Biochemist: The target is a Roadblock/LAMTOR2 domain-containing protein from Labilithrix: MQERRKQRSGSRDEALRLLLESVLRRSEASSIAVVDEYGLVVGGAGDEHELDILGAVAEPAASGPMSEACEQLTNGTDVLSRAVSTAHGTMFLAALGERVPRMHEAARGIERIFAMTG

The starting nanobody, numbered sequentially along the chain: QVQLVESGGGLVQAGGSLRLSCAASGSIFSINYMGWYRQAPGKQRELVAVINSKGKTKYADSVEGRSTISSDNAKNTVYLQLSSLKPEDTAVYYCNALVWGADPERGAGNYWGQGTQVTVSS

Predicted starting complex, target first:
Amino acid sequence: MQERRKQRSGSRDEALRLLLESVLRRSEASSIAVVDEYGLVVGGAGDEHELDILGAVAEPAASGPMSEACEQLTNGTDVLSRAVSTAHGTMFLAALGERVPRMHEAARGIERIFAMTG
Amino acid sequence: QVQLVESGGGLVQAGGSLRLSCAASGSIFSINYMGWYRQAPGKQRELVAVINSKGKTKYADSVEGRSTISSDNAKNTVYLQLSSLKPEDTAVYYCNALVWGADPERGAGNYWGQGTQVTVSS
Repeated sequence: MQERRKQRSGSRDEALRLLLESVLRRSEASSIAVVDEYGLVVGGAGDEHELDILGAVAEPAASGPMSEACEQLTNGTDVLSRAVSTAHGTMFLAALGERVPRMHEAARGIERIFAMTG
Repeated sequence: QVQLVESGGGLVQAGGSLRLSCAASGSIFSINYMGWYRQAPGKQRELVAVINSKGKTKYADSVEGRSTISSDNAKNTVYLQLSSLKPEDTAVYYCNALVWGADPERGAGNYWGQGTQVTVSS
């Protein structure tokens, strides 16, 4: 019982990592992350420092034009961000770069991953 | 150049309470979130509580109902009040923060304190 719960938790983390790595490989972006409503990066692929940046800007970037401070934080690089409703609350799929192919499919993958354990 | 300094750890009897403080100092434009993690011997570091710039809070299940995180944004300080302490709460507690504007090259950084020991005796 405990082992299955641990494996499912670790399996969710692994599934998210693999999804994001696959999406990043197809993207014109240097980093991609899933950020929760608290600003924490719950999964990511790319540069660790850029993931911290994505944690800070994902929600603002999904909500409208970014402030001058946010644009300085990204050094003028485009931020793509999309809100994703999950069983664990609203999350943000965010990337530092110009293009993420099939972003709606990636978002559905994230929804399914967070549905796996409850 | 951001530094996080924890205080308030120590030895406390089971059923007791403790208040941890963490102050961030240095070149800070703003703080995205501050929070607390803990690590017991032989275990992975785990989230205890976090508070973001909008005042939203998140708690680990193990401390929900027994803990309160709060912030004083003017002082860049976060507090964690722990009550009904159990021996299982014994761990090193680490402050963590995501800070904007501290690094002129990238502008954001994830910082950790050195930790403060909390020991709960029976």

Structural biologist: Every structure and binding outcome here is computed, not measured.

Biochemist: I can only afford mutants that improve binding. Does tyrosine 33 to arginine, asparagine 52 to threonine and alanine 108 to isoleucine qualify? Tyr33 rests against target Gly39 and Leu40, and Asn52 against target Tyr38. Ala108 contacts target Ile53 and Leu73, with a backbone hydrogen bond to His49.

Structural biologist: It qualifies; predicted binding rises, making this the incumbent. Arg33 keeps Leu40 and hydrogen-bonds to the Gly39 backbone, while Thr52 keeps Tyr38. Ile108 loses the His49 bond but adds target Asp52, and may fill the greasy patch better. Binder Lys56 gains a bond to target Glu37's backbone, though binder Lys54 loses its salt bridge to Glu59. No single mutation can claim the gain.

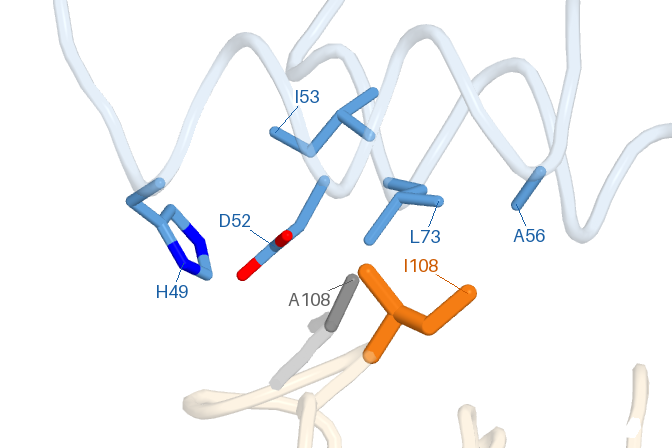
Alanine 108 to isoleucine near His49, Asp52, Ile53 and Leu73, with the old side chain gray, the new one orange and target residues blue. Dashes in these pictures mark polar contacts in a single prediction; only those that persist from model to model count as bonds in the text.

Biochemist: I'm thinking about tryptophan 100 to phenylalanine with alanine 102 to aspartate. Trp100 lies against target Ala56, Cys70 and Leu73; Ala102 has no lasting contact. Worth it?

Structural biologist: Probably, yes. A gain is predicted, and both mutations join the incumbent. Phe100 retains only Leu73 and Asp102 stays unengaged, so the contacts don't explain the improvement.

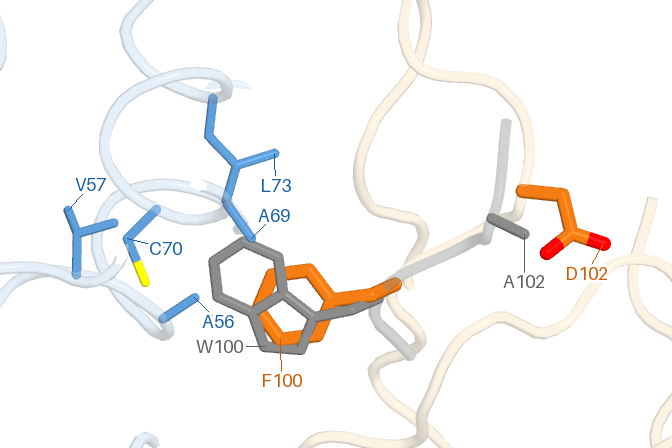
Tryptophan 100 to phenylalanine and alanine 102 to aspartate, with target Ala56, Cys70 and Leu73.

Biochemist: Does valine 50 to serine with arginine 106 to lysine hurt binding? Val50 sits against target Tyr38 and Leu40; Arg106 grazes target His49.

Structural biologist: Yes, predicted binding falls sharply. No reliable bound arrangement emerges. Serine may be too small and polar for those hydrophobic neighbours, though Lys106 could share the blame.

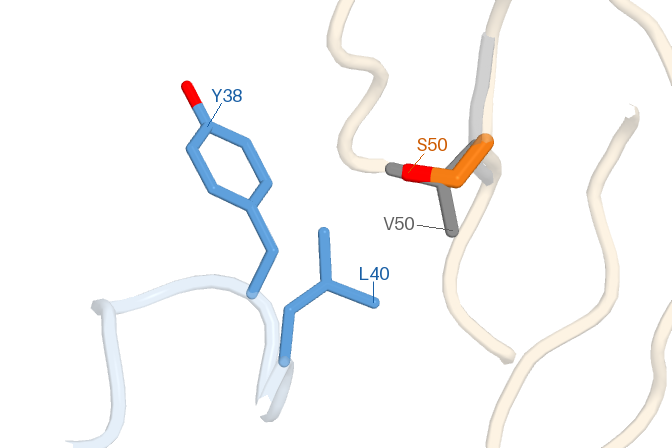
Valine 50 to serine, overlaid on the earlier pose, beside target Tyr38 and Leu40.

Biochemist: Would arginine 33 to lysine, threonine 57 to glutamate and leucine 98 to valine be worth keeping? Arg33 engages target Gly39 and Leu40, Thr57 brushes target Tyr38, and Leu98 leans on target Asp52.

Structural biologist: No, modelled binding declines steeply. The pose is uncertain. Lysine may not reproduce arginine's bond to the backbone, valine has less reach than leucine, and glutamate adds charge near an acidic loop.

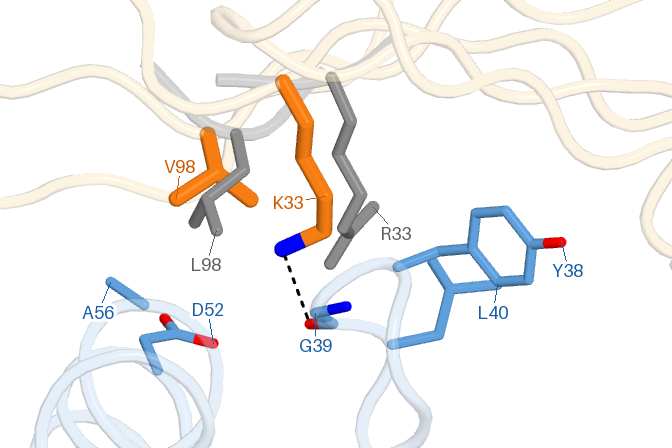
Arginine 33 to lysine and leucine 98 to valine, with target Gly39, Leu40 and Asp52.

Biochemist: Phe100 contacts target Leu73, and Asn110 hydrogen-bonds to target Asp52. Phenylalanine 100 to tyrosine with asparagine 110 to serine would impair recognition. True?

Structural biologist: True, and severely, by prediction. The binder has no dependable placement. Tyrosine's hydroxyl may suit the nonpolar patch poorly, or serine may fall short of Asp52.

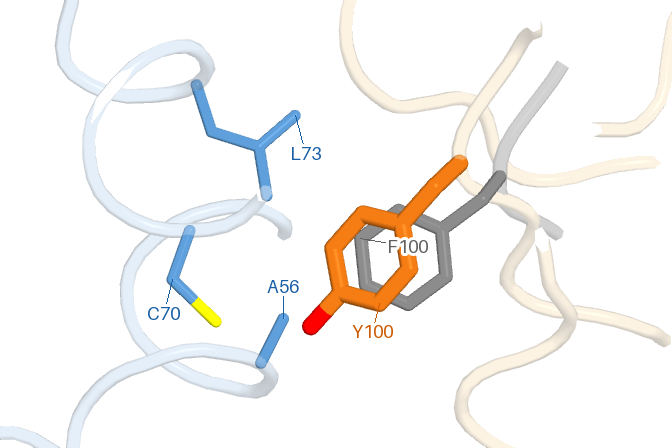
Phenylalanine 100 to tyrosine near target Ala56, Cys70 and Leu73.

Biochemist: Does arginine 33 to isoleucine with asparagine 110 to histidine earn a place in my budget? The old residues hydrogen-bond to target Gly39 and Asp52, respectively.

Structural biologist: It doesn't; predicted binding goes far down. His110 preserves the Asp52 bond. Ile33 touches target Tyr38 and Leu40, but its side chain cannot bond to Gly39. That loss is a plausible cause, although histidine isn't cleared.

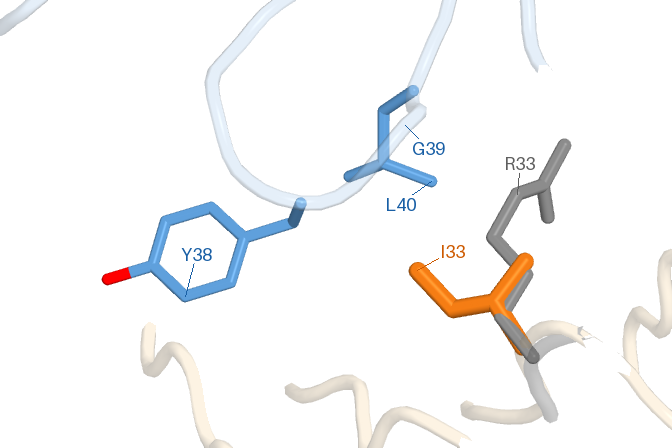
Arginine 33 to isoleucine beside target Tyr38, Gly39 and Leu40.

Biochemist: What about threonine 52 to asparagine with phenylalanine 100 to proline? They currently meet target Tyr38 and Leu73, respectively. Worthwhile?

Structural biologist: Probably not; binding is predicted to fall. Pro100 still reaches Leu73, but Asn52 only skims target Glu37 and Tyr38, and binder Arg33 loses its Gly39 bond. A looser hold on that loop may outweigh the restored contacts of binder Asn32 and Lys54 with target Ala56 and Glu59.

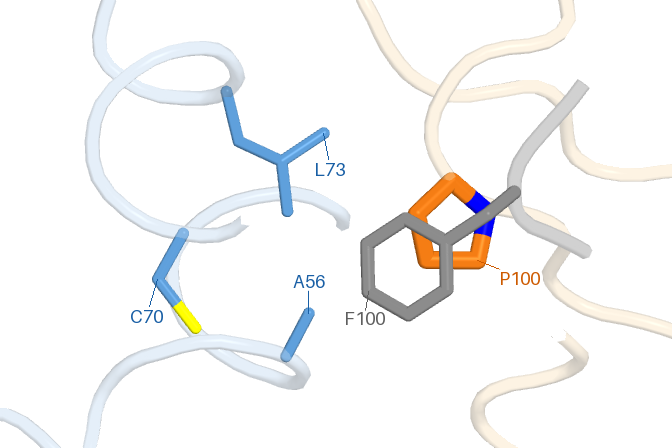
Phenylalanine 100 to proline near target Ala56, Cys70 and Leu73.

Biochemist: Lys56 lies along target Tyr38, and Ile108 against target Ile53 and Leu73. Does lysine 56 to valine with isoleucine 108 to threonine harm binding?

Structural biologist: Yes, the predicted harm is large. The complex cannot be placed with confidence. Valine removes a positive charge near the target's acidic loop, and threonine brings a hydroxyl to a hydrophobic patch; either could matter.

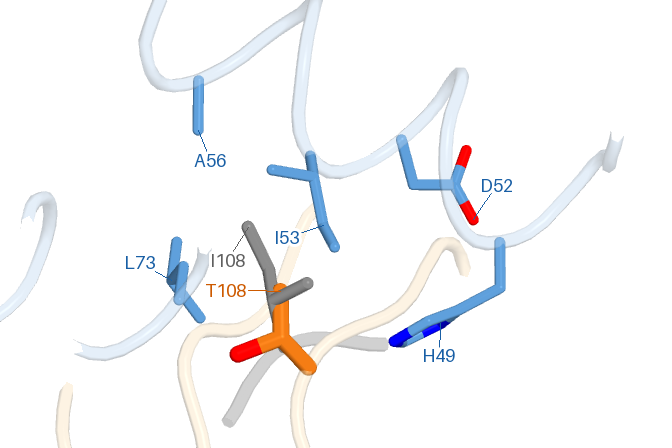
Isoleucine 108 to threonine, overlaid on the earlier pose, near target Ile53 and Leu73.

Biochemist: If we adopted serine 30 to glycine, lysine 58 to arginine and isoleucine 108 to valine, would we keep them? Ser30 has no regular partner, Lys58 salt-bridges target Asp36 and touches Tyr38, and Ile108 meets target Ile53 and Leu73.

Structural biologist: No, computed binding declines. Gly30 remains unengaged, Arg58 keeps both partners, and Val108 keeps its own while adding target Asp52. The contacts offer no clear explanation.

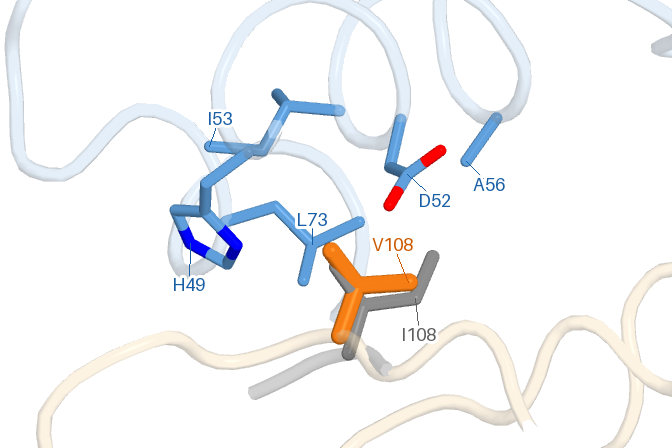
Isoleucine 108 to valine beside target Asp52, Ile53 and Leu73.

Biochemist: Leu98 rests against target Asp52, while Gly107 grazes target Leu73. My claim is that leucine 98 to aspartate with glycine 107 to proline impairs recognition. True?

Structural biologist: True, predicted recognition suffers badly. No trustworthy pose appears. Aspartate could repel Asp52, and proline could distort the binder's CDR3 loop.

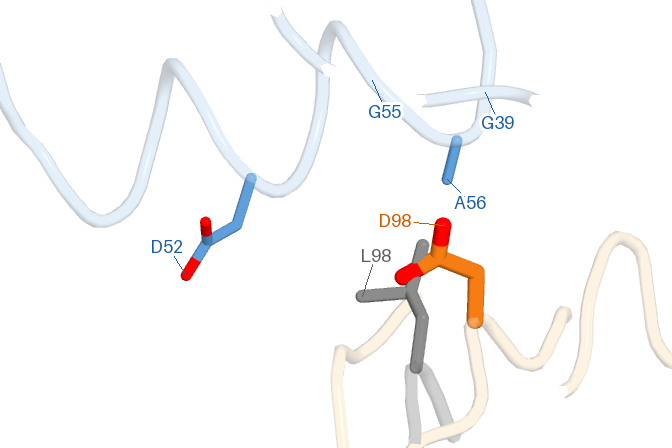
Leucine 98 to aspartate near target Asp52 and Ala56.

Biochemist: Does leucine 98 to valine with asparagine 110 to arginine qualify as an improvement? Both old residues contact target Asp52, Asn110 through a hydrogen bond.

Structural biologist: It doesn't; modelled binding drops a long way. The docking is unresolved. Arginine complements Asp52 in charge, but may be too long here, while valine may leave a gap.

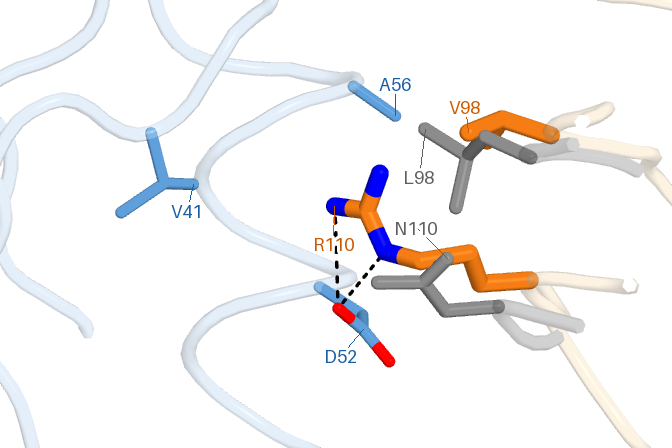
Asparagine 110 to arginine and leucine 98 to valine, with target Val41, Asp52 and Ala56.

Biochemist: I'm considering lysine 56 to tyrosine with leucine 98 to phenylalanine, where the present partners are target Tyr38 and Asp52, respectively. Worth it?

Structural biologist: Probably not; a large loss is expected. There is no convincing pose to inspect. Phenylalanine may crowd the target helix, and tyrosine, like valine earlier, gives up the charge at binder position 56.

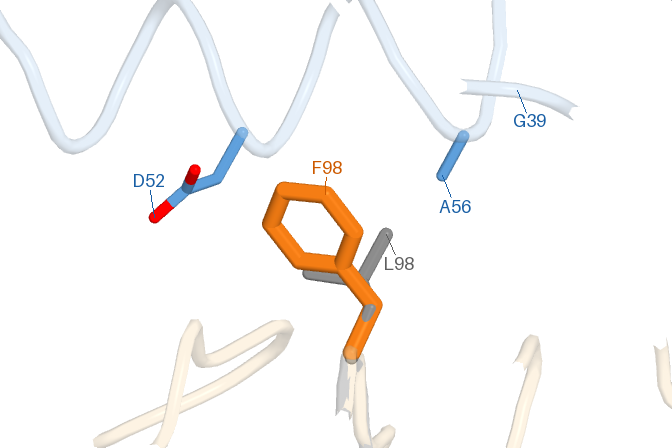
Leucine 98 to phenylalanine, overlaid on the earlier pose, near target Gly39, Asp52 and Ala56.

Biochemist: Do threonine 52 to valine, leucine 98 to glutamine and phenylalanine 100 to arginine hurt? The old residues touch target Tyr38, Asp52 and Leu73, in that order.

Structural biologist: Yes, they cut predicted binding heavily. The bound geometry is unclear. Two hydrophobic CDR3 side chains turn polar together, which probably suits the target's helices poorly; valine's part is unknown.

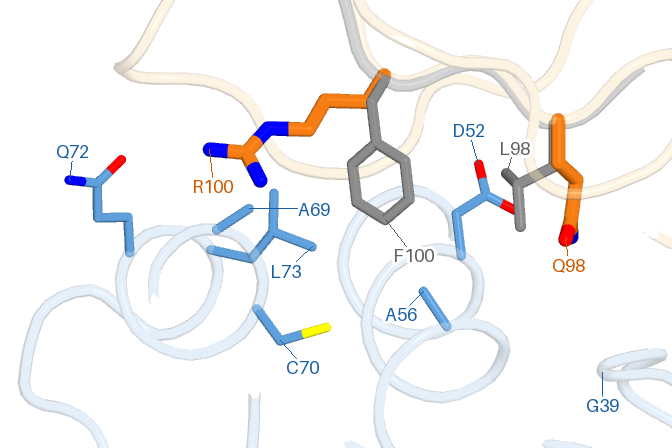
Leucine 98 to glutamine and phenylalanine 100 to arginine, with target Asp52, Ala56, Cys70 and Leu73.

Biochemist: Would arginine 33 to lysine with leucine 98 to arginine be worth retaining? Arg33 bonds to target Gly39's backbone, and Leu98 adjoins target Asp52.

Structural biologist: No, predicted binding is much weaker. No pose is well supported. Position 98 may need leucine's shape more than a charge opposite Asp52, but Lys33 confounds that reading.

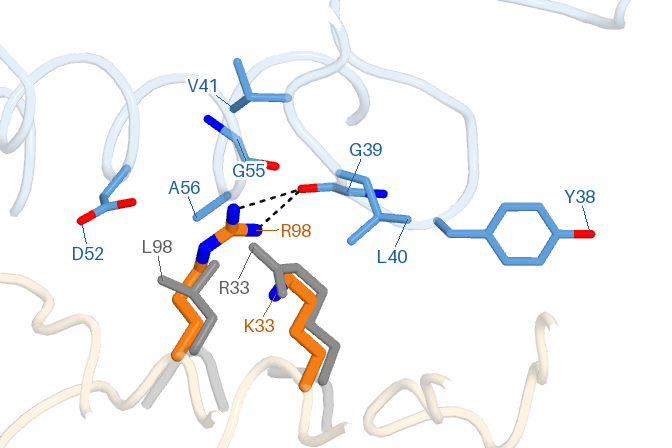
Leucine 98 to arginine and arginine 33 to lysine, with target Gly39, Leu40, Asp52 and Ala56.

Biochemist: Thr57 only brushes target Tyr38, and Gly101 has no consistent contact. Threonine 57 to phenylalanine with glycine 101 to leucine would impair recognition. True?

Structural biologist: Not true; predicted recognition improves greatly, and this becomes the incumbent. Phe57 still only brushes Tyr38, and Leu101 has no steady partner. Elsewhere, binder Phe29 meets target Ala69, binder Asn32 meets target Ala56, and binder Lys54 salt-bridges target Glu59. The effect may be indirect, perhaps through steadier loops, and neither mutation can be singled out.

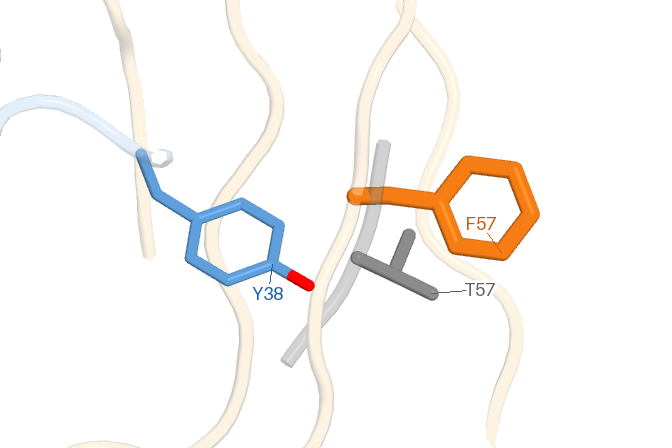
Threonine 57 to phenylalanine beside target Tyr38.

Biochemist: In this incumbent, Leu98 touches target Asp52 and Ala56, and Gly107 skims target Leu73. Does leucine 98 to alanine with glycine 107 to alanine merit my budget?

Structural biologist: It doesn't; computed binding plunges. The binder finds no reliable position. Ala98 probably leaves a hollow against the helix, and the loop may need glycine's flexibility at 107.

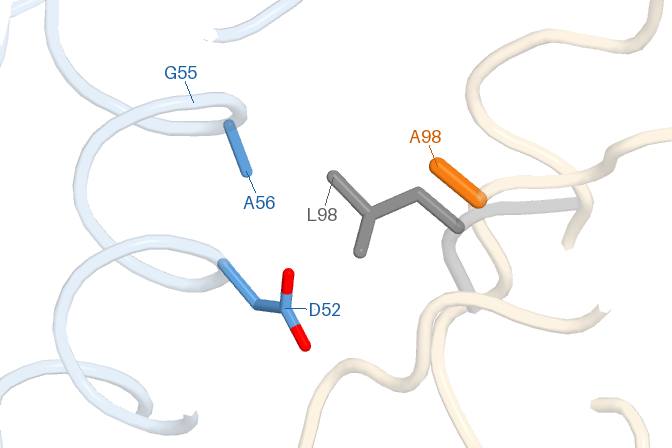
Leucine 98 to alanine near target Asp52, Gly55 and Ala56.

Biochemist: Are threonine 52 to isoleucine, leucine 98 to arginine and asparagine 110 to alanine worth trying? Thr52 meets target Tyr38, Leu98 meets target Asp52 and Ala56, and Asn110 bonds to that same aspartate.

Structural biologist: Probably not; binding is predicted to fall steeply. The arrangement is too uncertain to read. Alanine cannot make the side-chain hydrogen bond, and arginine may fit poorly in leucine's place.

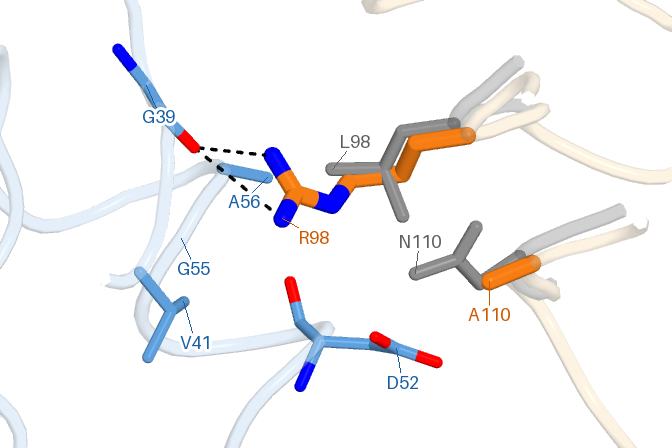
Leucine 98 to arginine and asparagine 110 to alanine, with target Asp52, Gly55 and Ala56.

Biochemist: Phe100 now nestles among target Ala56, Ala69, Cys70 and Leu73, and Arg106 makes a backbone hydrogen bond with target His49. Does phenylalanine 100 to tryptophan with arginine 106 to lysine hurt?

Structural biologist: Yes, considerably, in the prediction. Trp100 keeps only Ala56 and Leu73, and Lys106 merely grazes His49. Binder Phe29 loses target Ala69, and binder Lys54 and Lys56 lose their salt bridges to Glu59 and Glu37. The larger ring or the altered loop may shift the whole binder.

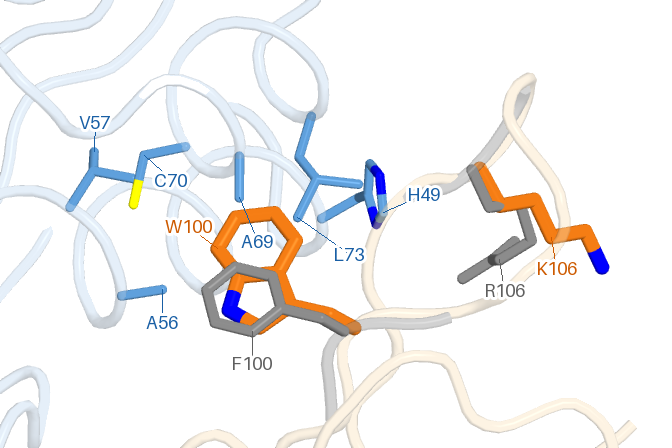
Phenylalanine 100 to tryptophan and arginine 106 to lysine, with target His49, Ala56, Ala69, Cys70 and Leu73.

Biochemist: Would asparagine 32 to isoleucine with arginine 106 to glutamine be worth keeping? Asn32 touches target Ala56, and Arg106 has that bond with target His49.

Structural biologist: No, modelled binding declines markedly. Both new residues make only glancing contact with those partners. Binder Phe29, Lys54 and Leu98 also lose target Ala69, Glu59 and Ala56, respectively, suggesting a poorer seating against the helices.

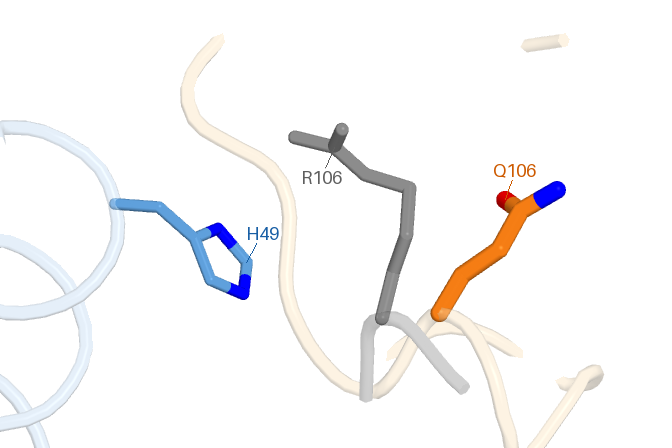
Arginine 106 to glutamine beside target His49.

Biochemist: Which design comes out best overall?

Structural biologist: The one carrying Arg33, Thr52, Phe57, Phe100, Leu101, Asp102 and Ile108. It has a confidently modelled interface and is predicted to bind far better than the start.

Its sequence is: QVQLVESGGGLVQAGGSLRLSCAASGSIFSINRMGWYRQAPGKQRELVAVITSKGKFKYADSVEGRSTISSDNAKNTVYLQLSSLKPEDTAVYYCNALVFLDDPERGIGNYWGQGTQVTVSS

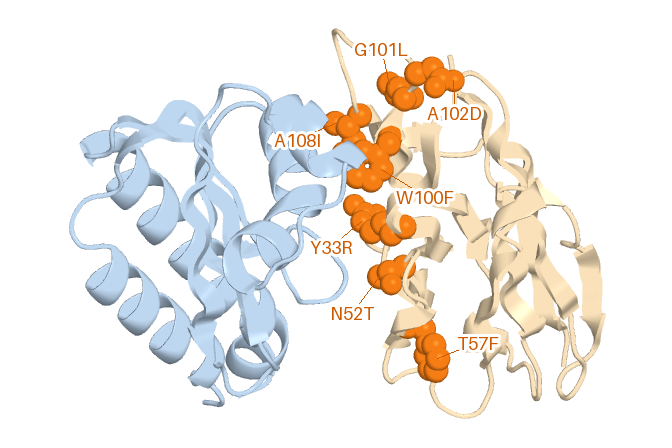
The final complex, with the target pale blue, the binder pale orange and side chains that differ from the start as orange spheres.

Biochemist: So what does this target want from a binder?

Structural biologist: At the target loop from Asp36 to Leu40, the predictions favor positive charge with close packing. Binder Lys58 and Lys56 pair with Asp36 and Glu37, Arg33 bonds to the Gly39 backbone, and compact Val50 and Thr52 sit against Tyr38.

On the helices, they favor well-sized hydrophobic residues: binder Leu98 against target Asp52 and Ala56, Phe100 among Ala56, Ala69, Cys70 and Leu73, Ile108 against Ile53 and Leu73, and Phe29 against Ala69. Around these, binder Asn110 and Arg106 hydrogen-bond to target Asp52 and His49, Lys54 pairs with Glu59, and Asn32 touches Ala56. Phe57 and Leu101 are favored as a pair despite little direct contact.

The predictions argue against polar replacements at binder positions 50, 100 and 108, against losing Lys56's charge, and against even conservative swaps of Arg33 or Arg106. Every mutant replacing Leu98 fares far worse, whatever the new residue's size or charge. Since mutations always come in groups, each of these preferences remains an inference.